# Substitutions in a minibinder against an Actinomycetes DinB family protein

The target was a DinB family protein from Actinomycetes.

Target sequence: MDFAATTPDDVRRLVTGVPPRARALVEAHGDAAWRVPGAGGSWSAAEYLCHLRDVYAVFTIRLHRARTEDDPPLEPMFNDLRARRFGYGRAALAPAVDQLGDHVTGFLAELGRLDDAGWDRVVHRYPGEQRSTRWLARQAAHEGTHHLRDIAERLGAQA

Starting binder sequence: SKYFSSIDDEKIDKKLEKYEPEIKPFLEKVKDKIESIPALKELGVTVDELKLSNILQILYVYFPNDPEIQEFVIKMLKKISDDDDDDFRKR

Computed backbone of the complex, before any changes:
Amino acid sequence: MDFAATTPDDVRRLVTGVPPRARALVEAHGDAAWRVPGAGGSWSAAEYLCHLRDVYAVFTIRLHRARTEDDPPLEPMFNDLRARRFGYGRAALAPAVDQLGDHVTGFLAELGRLDDAGWDRVVHRYPGEQRSTRWLARQAAHEGTHHLRDIAERLGAQA
Amino acid sequence: SKYFSSIDDEKIDKKLEKYEPEIKPFLEKVKDKIESIPALKELGVTVDELKLSNILQILYVYFPNDPEIQEFVIKMLKKISDDDDDDFRKR
């Protein structure tokens, strides 16, 4: 994905493709393969799936706040802590894919609420680090593209 | 290919490592405040489990009206600030 060149239509297309690609991977590979940790303590395929599911819920809220508040600060997502605390590596795969689908539906609906001016509104994580709504949308599409590749590589390496 | 990930947080964490002797005493002072935040309490998270960048975000976002906490956050961000503006301004 070329981040700087990714249009709103590209974001919609890329994100729409995420749940069916994840479902195809769940159907193509046995459960045990999803649970194997990556090299160097990196996440298993199951952990990436659950993270990706939660990305779209979090970014839906971020898009909403970007549209409705003036330069709000964003809360951290706590990626590794969530994976540990909620047992991502042990989650049931089919429900996780269903939840991913539901979260993607909500994300696309929130994108649909943006007018032209809304795409240029900003948020920040730290003082002086502004990011546009356009950046948020691109980042959500990047998460999908990147983590589906990570999942496929993890599962393919075990075959 | 070049694309954005969580690498920005790792870059900030790297820069904060050399200031850990200054950060740690302050964290002990505010530990109970951080661990009392409802979202963190529900997760069962302790300050020792958090990356330094996450701690600065938490302090900034959840204690906007505590001038000592806000001054500390701004001080640390200034210390790690440099002219690396190759930031992620791609639109």

All structures and changes in binding described here came from computational prediction, and none was measured at the bench.

1. D8->S/L50->I left predicted binding about the same. Serine removed a binder carboxylate from near target E129, which should have eased repulsion. However, the loop residue at 50 gave up its contact with target F78 and only grazed target L81, and the binder repositioned. The effects may have cancelled, or both may have been small. The starting design remained the current lead.

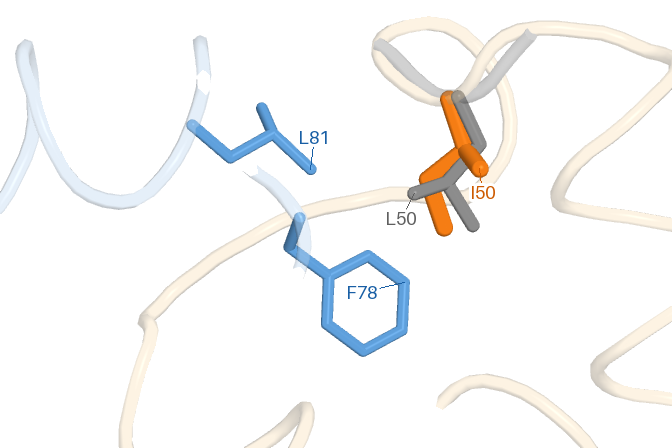
L50->I near target F78 and L81, with the old side chain in gray, the new one in orange and target residues in blue. Here and below, any dashes link polar atoms that lie close in one sampled model; a bond that most other predictions lack is treated as absent in the text.

2. Y60->H/L77->N was predicted to be harmless, without improving on the current lead. In helix 3, histidine kept the tyrosine's hydrogen bond to target H124 and its contact with target P127. In helix 4, asparagine still lay against target Y126 but traded packing against target P127 for a hydrogen bond to its backbone. This target loop apparently accepted polar partners able to hydrogen bond with it.

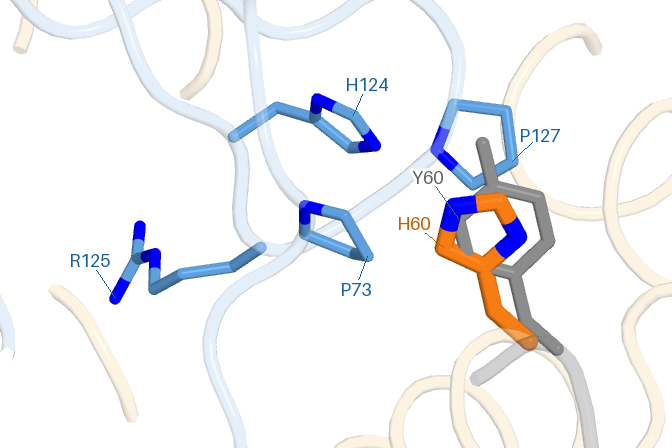
Y60->H with target P73, H124, R125 and P127.

3. Y3->F/E68->D came out level in the prediction. Binder Y3, in the N-terminal loop, had rested against target H142 and H146, whereas phenylalanine found no consistent partner. Position 68 had none with either acid. A salt bridge from binder K51 to target D80 also disappeared, suggesting that these lost contacts contributed little.

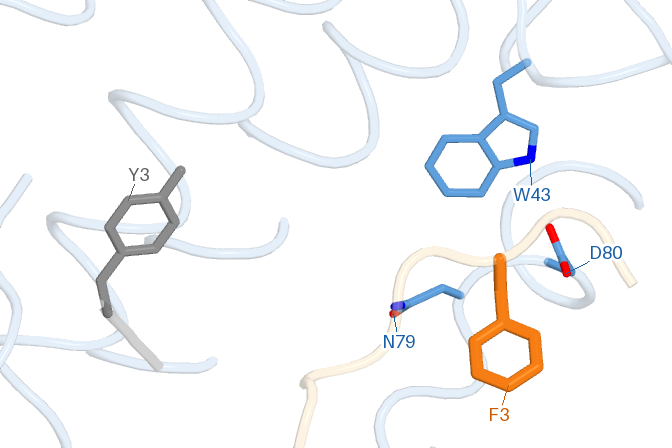
Y3->F with target W43, N79 and D80, the old binder superimposed on the new pose.

4. Y3->Q/F4->H made no appreciable difference to predicted binding. Binder Y3 lost target H142 and H146, and binder F4 lost target F3. The binder moved, leaving the polar replacements only brushing the target, Q3 at D80 and H4 at Y48, H51 and H147. The N-terminal aromatics therefore seemed dispensable.

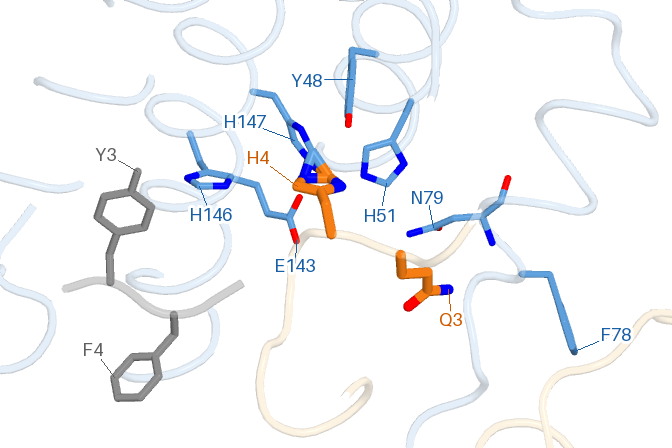
Y3->Q/F4->H with target Y48, H51, H146 and H147, the old binder superimposed on the new pose.

5. N54->L/V61->Y was predicted to bind better and became the current lead. Both positions lie in helix 3. Asparagine had contacted target F78, and leucine covered both that ring and target P76. Valine had scarcely reached target P73, L74 and E75, whereas tyrosine lay along all three and P76. The binder resettled, gaining a hydrogen bond from its Q57 to target Y126 and losing its L50 and K51 contacts. Larger nonpolar surfaces plausibly suited this proline-rich loop, although the two substitutions could not be credited separately.

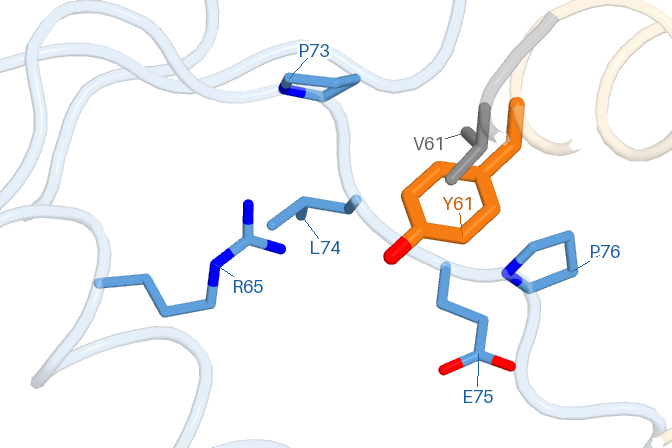
V61->Y with target R65, P73, L74, E75 and P76.

6. S6->G was neutral in the prediction. The serine, in helix 1, had only skimmed target R125 and Q139, so there was little to lose when glycine made no lasting contact. A new salt bridge between binder E42 and target R85 brought no evident benefit.

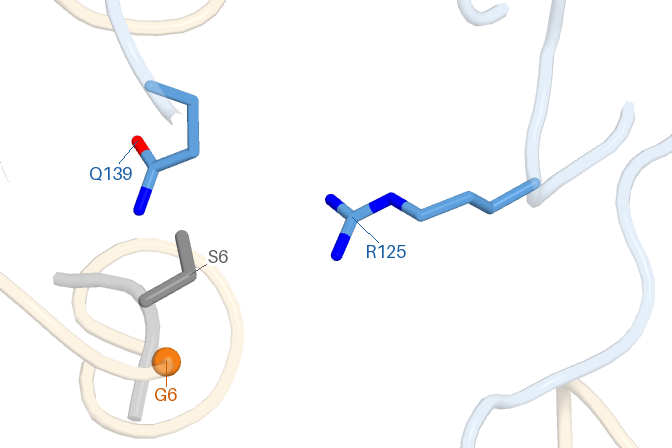
S6->G with target R125 and Q139.

7. With L40->T/E49->Y, predicted binding again held steady. The shorter threonine in helix 2 largely withdrew from target F78, and tyrosine abandoned the loop glutamate's salt bridge to target R84 without finding a replacement. Binder A39 came into contact with target F78, which may have compensated for the missing leucine. The salt bridge did not appear essential.

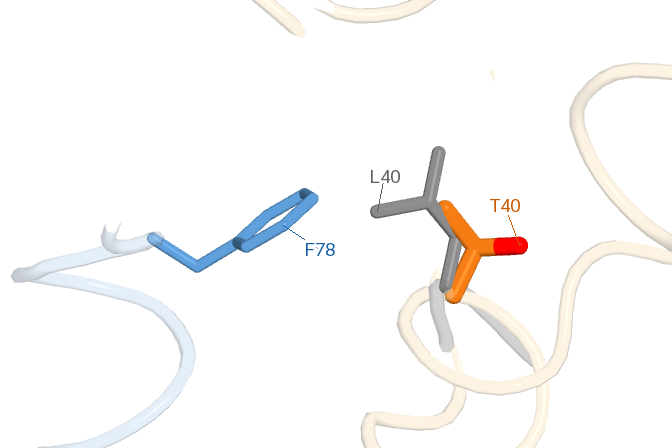
L40->T beside target F78.

8. V45->L/S53->D came out behind in the prediction. Leucine met target L81 just as valine had, and position 53, in helix 3, went from a glancing contact with target Y126 to a backbone hydrogen bond. But the binder shifted, and the losses included binder Q57's hydrogen bond to target Y126 and binder L43's contact with target F86. Extra bulk at 45 or charge at 53 may have disturbed the fit; the contacts did not distinguish them.

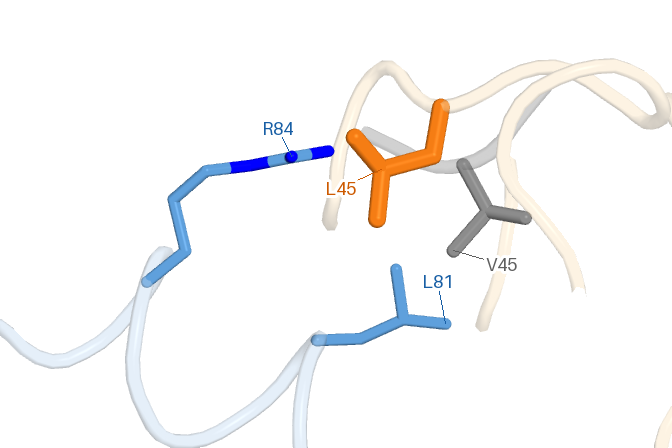
V45->L with target L81 and R84.

9. Q57->D/R89->K was predicted to bind about as well as the current lead. Aspartate in helix 3 kept the hydrogen bond to target Y126, reached target P76 and formed a salt bridge with target R125. The tail residue at 89 lost only a faint contact with target G128. As the binder moved, its I12 left target Y126 and its L54 left target P76, perhaps offsetting the new charge pair.

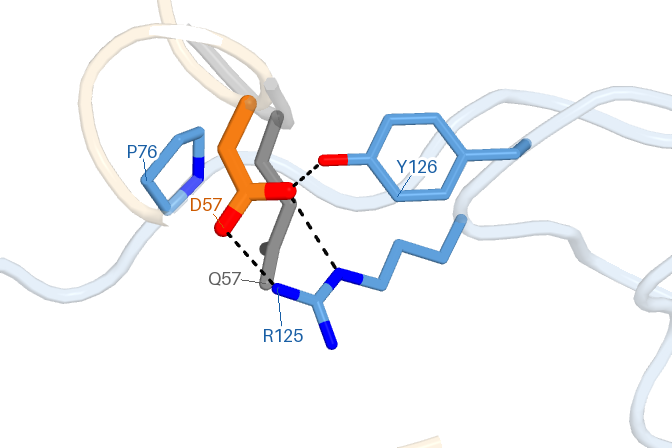
Q57->D with target P76, R125 and Y126.

10. Y60->R/I74->R was predicted to be harmful, and the complex could no longer be modelled reliably. Binder Y60 had hydrogen bonded to target H124 and lain along the loop through P127, which binder I74 also contacted from helix 4. Long, charged side chains were probably poor substitutes against a proline and near target R125, though either substitution could have been responsible.

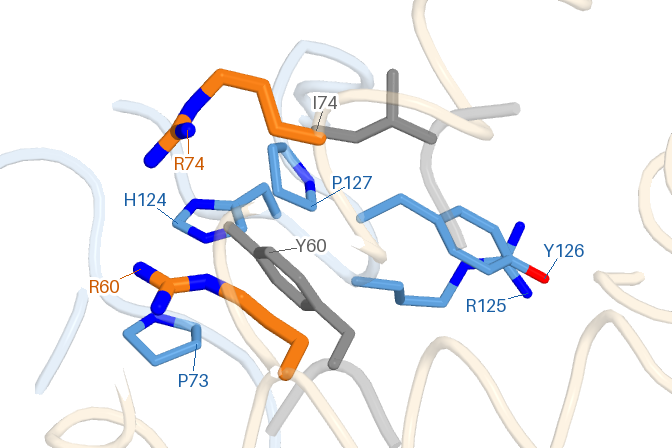
Y60->R/I74->R with target P73, H124, R125, Y126 and P127.

11. Q57->W/R91->N produced no real change in the prediction. Tryptophan spread across target L74, E75, P76, R125 and Y126, exchanging the glutamine's hydrogen bond to Y126 for one to the backbone of L74. Position 91 stayed marginally in touch with target R131. The binder rearranged, its I12 losing target Y126 and its V73 losing target P127, so broader contact at 57 gave no net advantage.

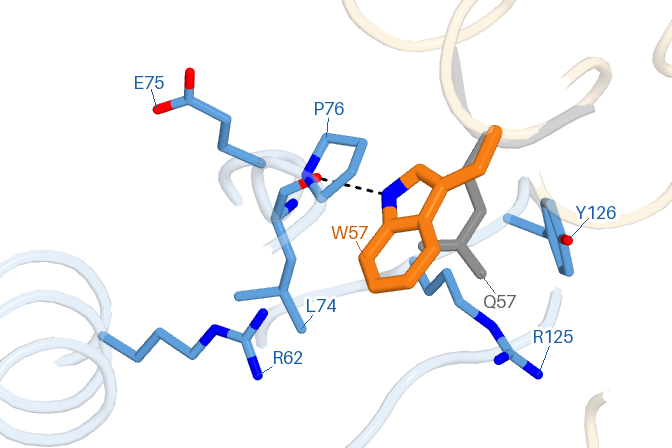
Q57->W with target L74, E75, P76, R125 and Y126.

12. Y61->K/K90->E was predicted to bind far worse, with no trustworthy placement of the binder. Binder K90 had only grazed target Q130 and R131, while binder Y61 had covered target P73 through P76. Loss of the ring was the likelier cause, since a flexible, charged lysine offers no comparable flat surface, but it was not tested alone.

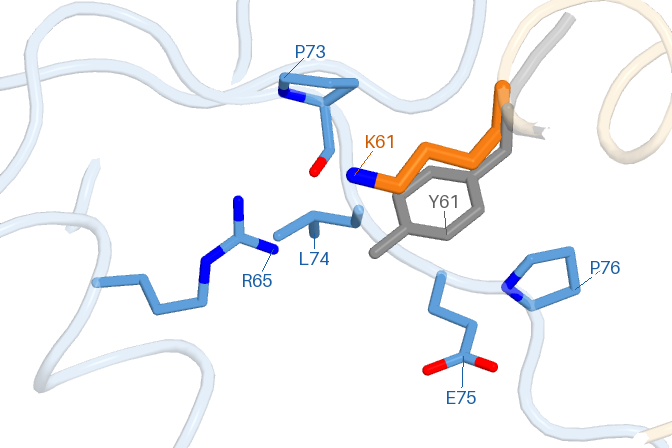
Y61->K with target R65 and P73 through P76, the variant superimposed on the earlier design's pose.

13. Y3->F/S81->N came out even with the current lead in the prediction. Binder Y3 now lay against target W43, Y48 and D80, and phenylalanine kept Y48 while picking up target H147. Binder position 81 had no regular partner before or after. The changing partners of position 3 suggested a loosely placed terminus.

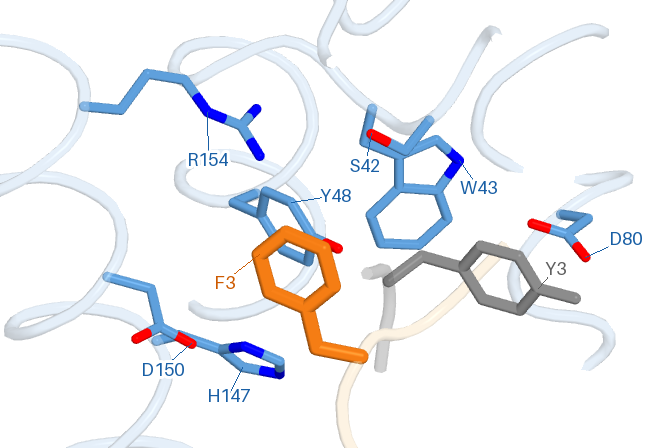
Y3->F with target W43, Y48, D80 and H147.

14. Q57->N/Y62->Q fell far behind in the prediction and yielded no dependable model of the complex. Binder Q57 had contacted and hydrogen bonded to target Y126, and binder Y62, also in helix 3, had done the same with target E75. Because position 57 had tolerated both aspartate and tryptophan, losing Y62 was the more plausible explanation, although asparagine could not be excluded.

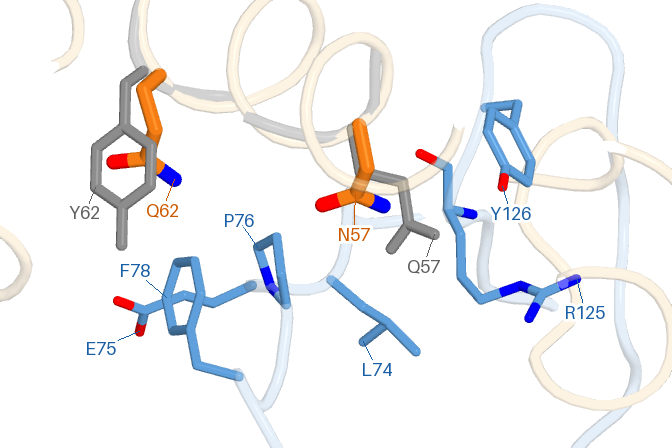
Q57->N/Y62->Q with target E75, P76, F78 and Y126, the variant superimposed on the earlier design's pose.

15. A39->K was predicted to be helpful and was carried forward as the current lead. Alanine in helix 2 had made no persistent contact. Lysine formed a salt bridge with target E75 and lay against target F78, while binder V73 and I74 lost touch with target P127. This single substitution earned the credit, probably because its hydrocarbon stem suited the ring and its charged tip suited the acid.

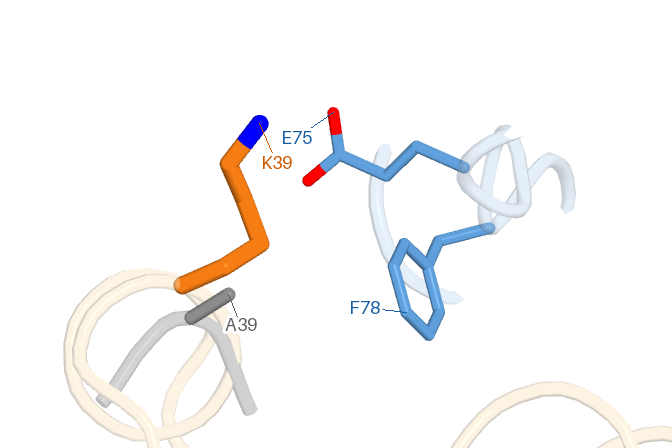
A39->K with target E75 and F78.

16. I12->K/Y60->H came out far ahead in the prediction and became the current lead. In helix 1, lysine preserved the isoleucine's contact with target Y126 and added a salt bridge to target E129, an acid otherwise facing binder D8. Histidine touched less of the target than tyrosine had, but kept the hydrogen bond to H124 and the contact with P127. Binder D9 gained a hydrogen bond to target Y126, and binder V73 and I74 returned to target P127. H60 had brought no gain in variant 2, which pointed toward K12, but the background differed and the two may have cooperated.

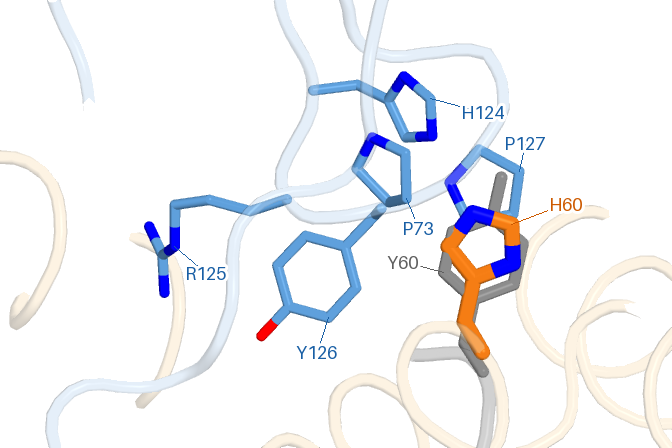
Y60->H with target P73, H124, R125, Y126 and P127.

17. H60->Y/Y61->E was predicted to bind far worse, leaving the binder's position unresolved. Binder H60 had engaged target H124 and P127, and binder Y61 had covered target P73 through P76. Earlier leads had accommodated tyrosine at 60, so suspicion fell on the glutamate, which removed the ring and could have repelled target E75.

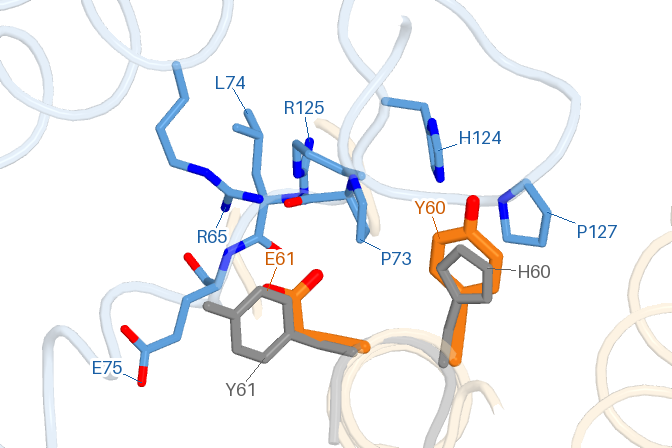
H60->Y/Y61->E with target P73, E75, H124 and P127, the variant superimposed on the earlier design's pose.

The best design was variant 16, carrying I12->K/A39->K/N54->L/Y60->H/V61->Y. It was predicted to bind far better than the starting design, and its interface was modelled with confidence.

Final binder sequence: SKYFSSIDDEKKDKKLEKYEPEIKPFLEKVKDKIESIPKLKELGVTVDELKLSLILQILHYYFPNDPEIQEFVIKMLKKISDDDDDDFRKR

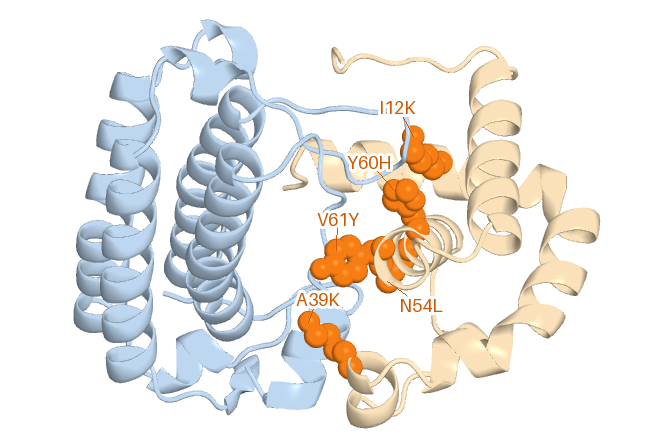
The whole final complex, with the target in pale blue, the binder in pale orange and side chains that differ from the start as orange spheres.

The predictions favored a binder that engaged two target loops, P73 through F78 and H124 through E129. Against the first, they favored leucine at binder position 54 for target P76 and F78, tyrosine at 61 to cover target P73 through P76, and tyrosine at 62 to hydrogen bond with target E75. Against the second, they favored a hydrogen-bonding ring at binder position 60, histidine in the best design, with nonpolar V73, I74 and L77 around target P127. Lysines at binder positions 39 and 12 shared a useful pattern, each lying against a target aromatic (F78 or Y126) while pairing with a nearby acid (E75 or E129).

Binder position 57 accepted glutamine, aspartate or tryptophan, and changes at 3, 4 and 6 mattered little. The predictions argued against a charged residue at 61, arginines at 60 and 74, Q57->N/Y62->Q and V45->L/S53->D, although each of these warnings rested on paired substitutions.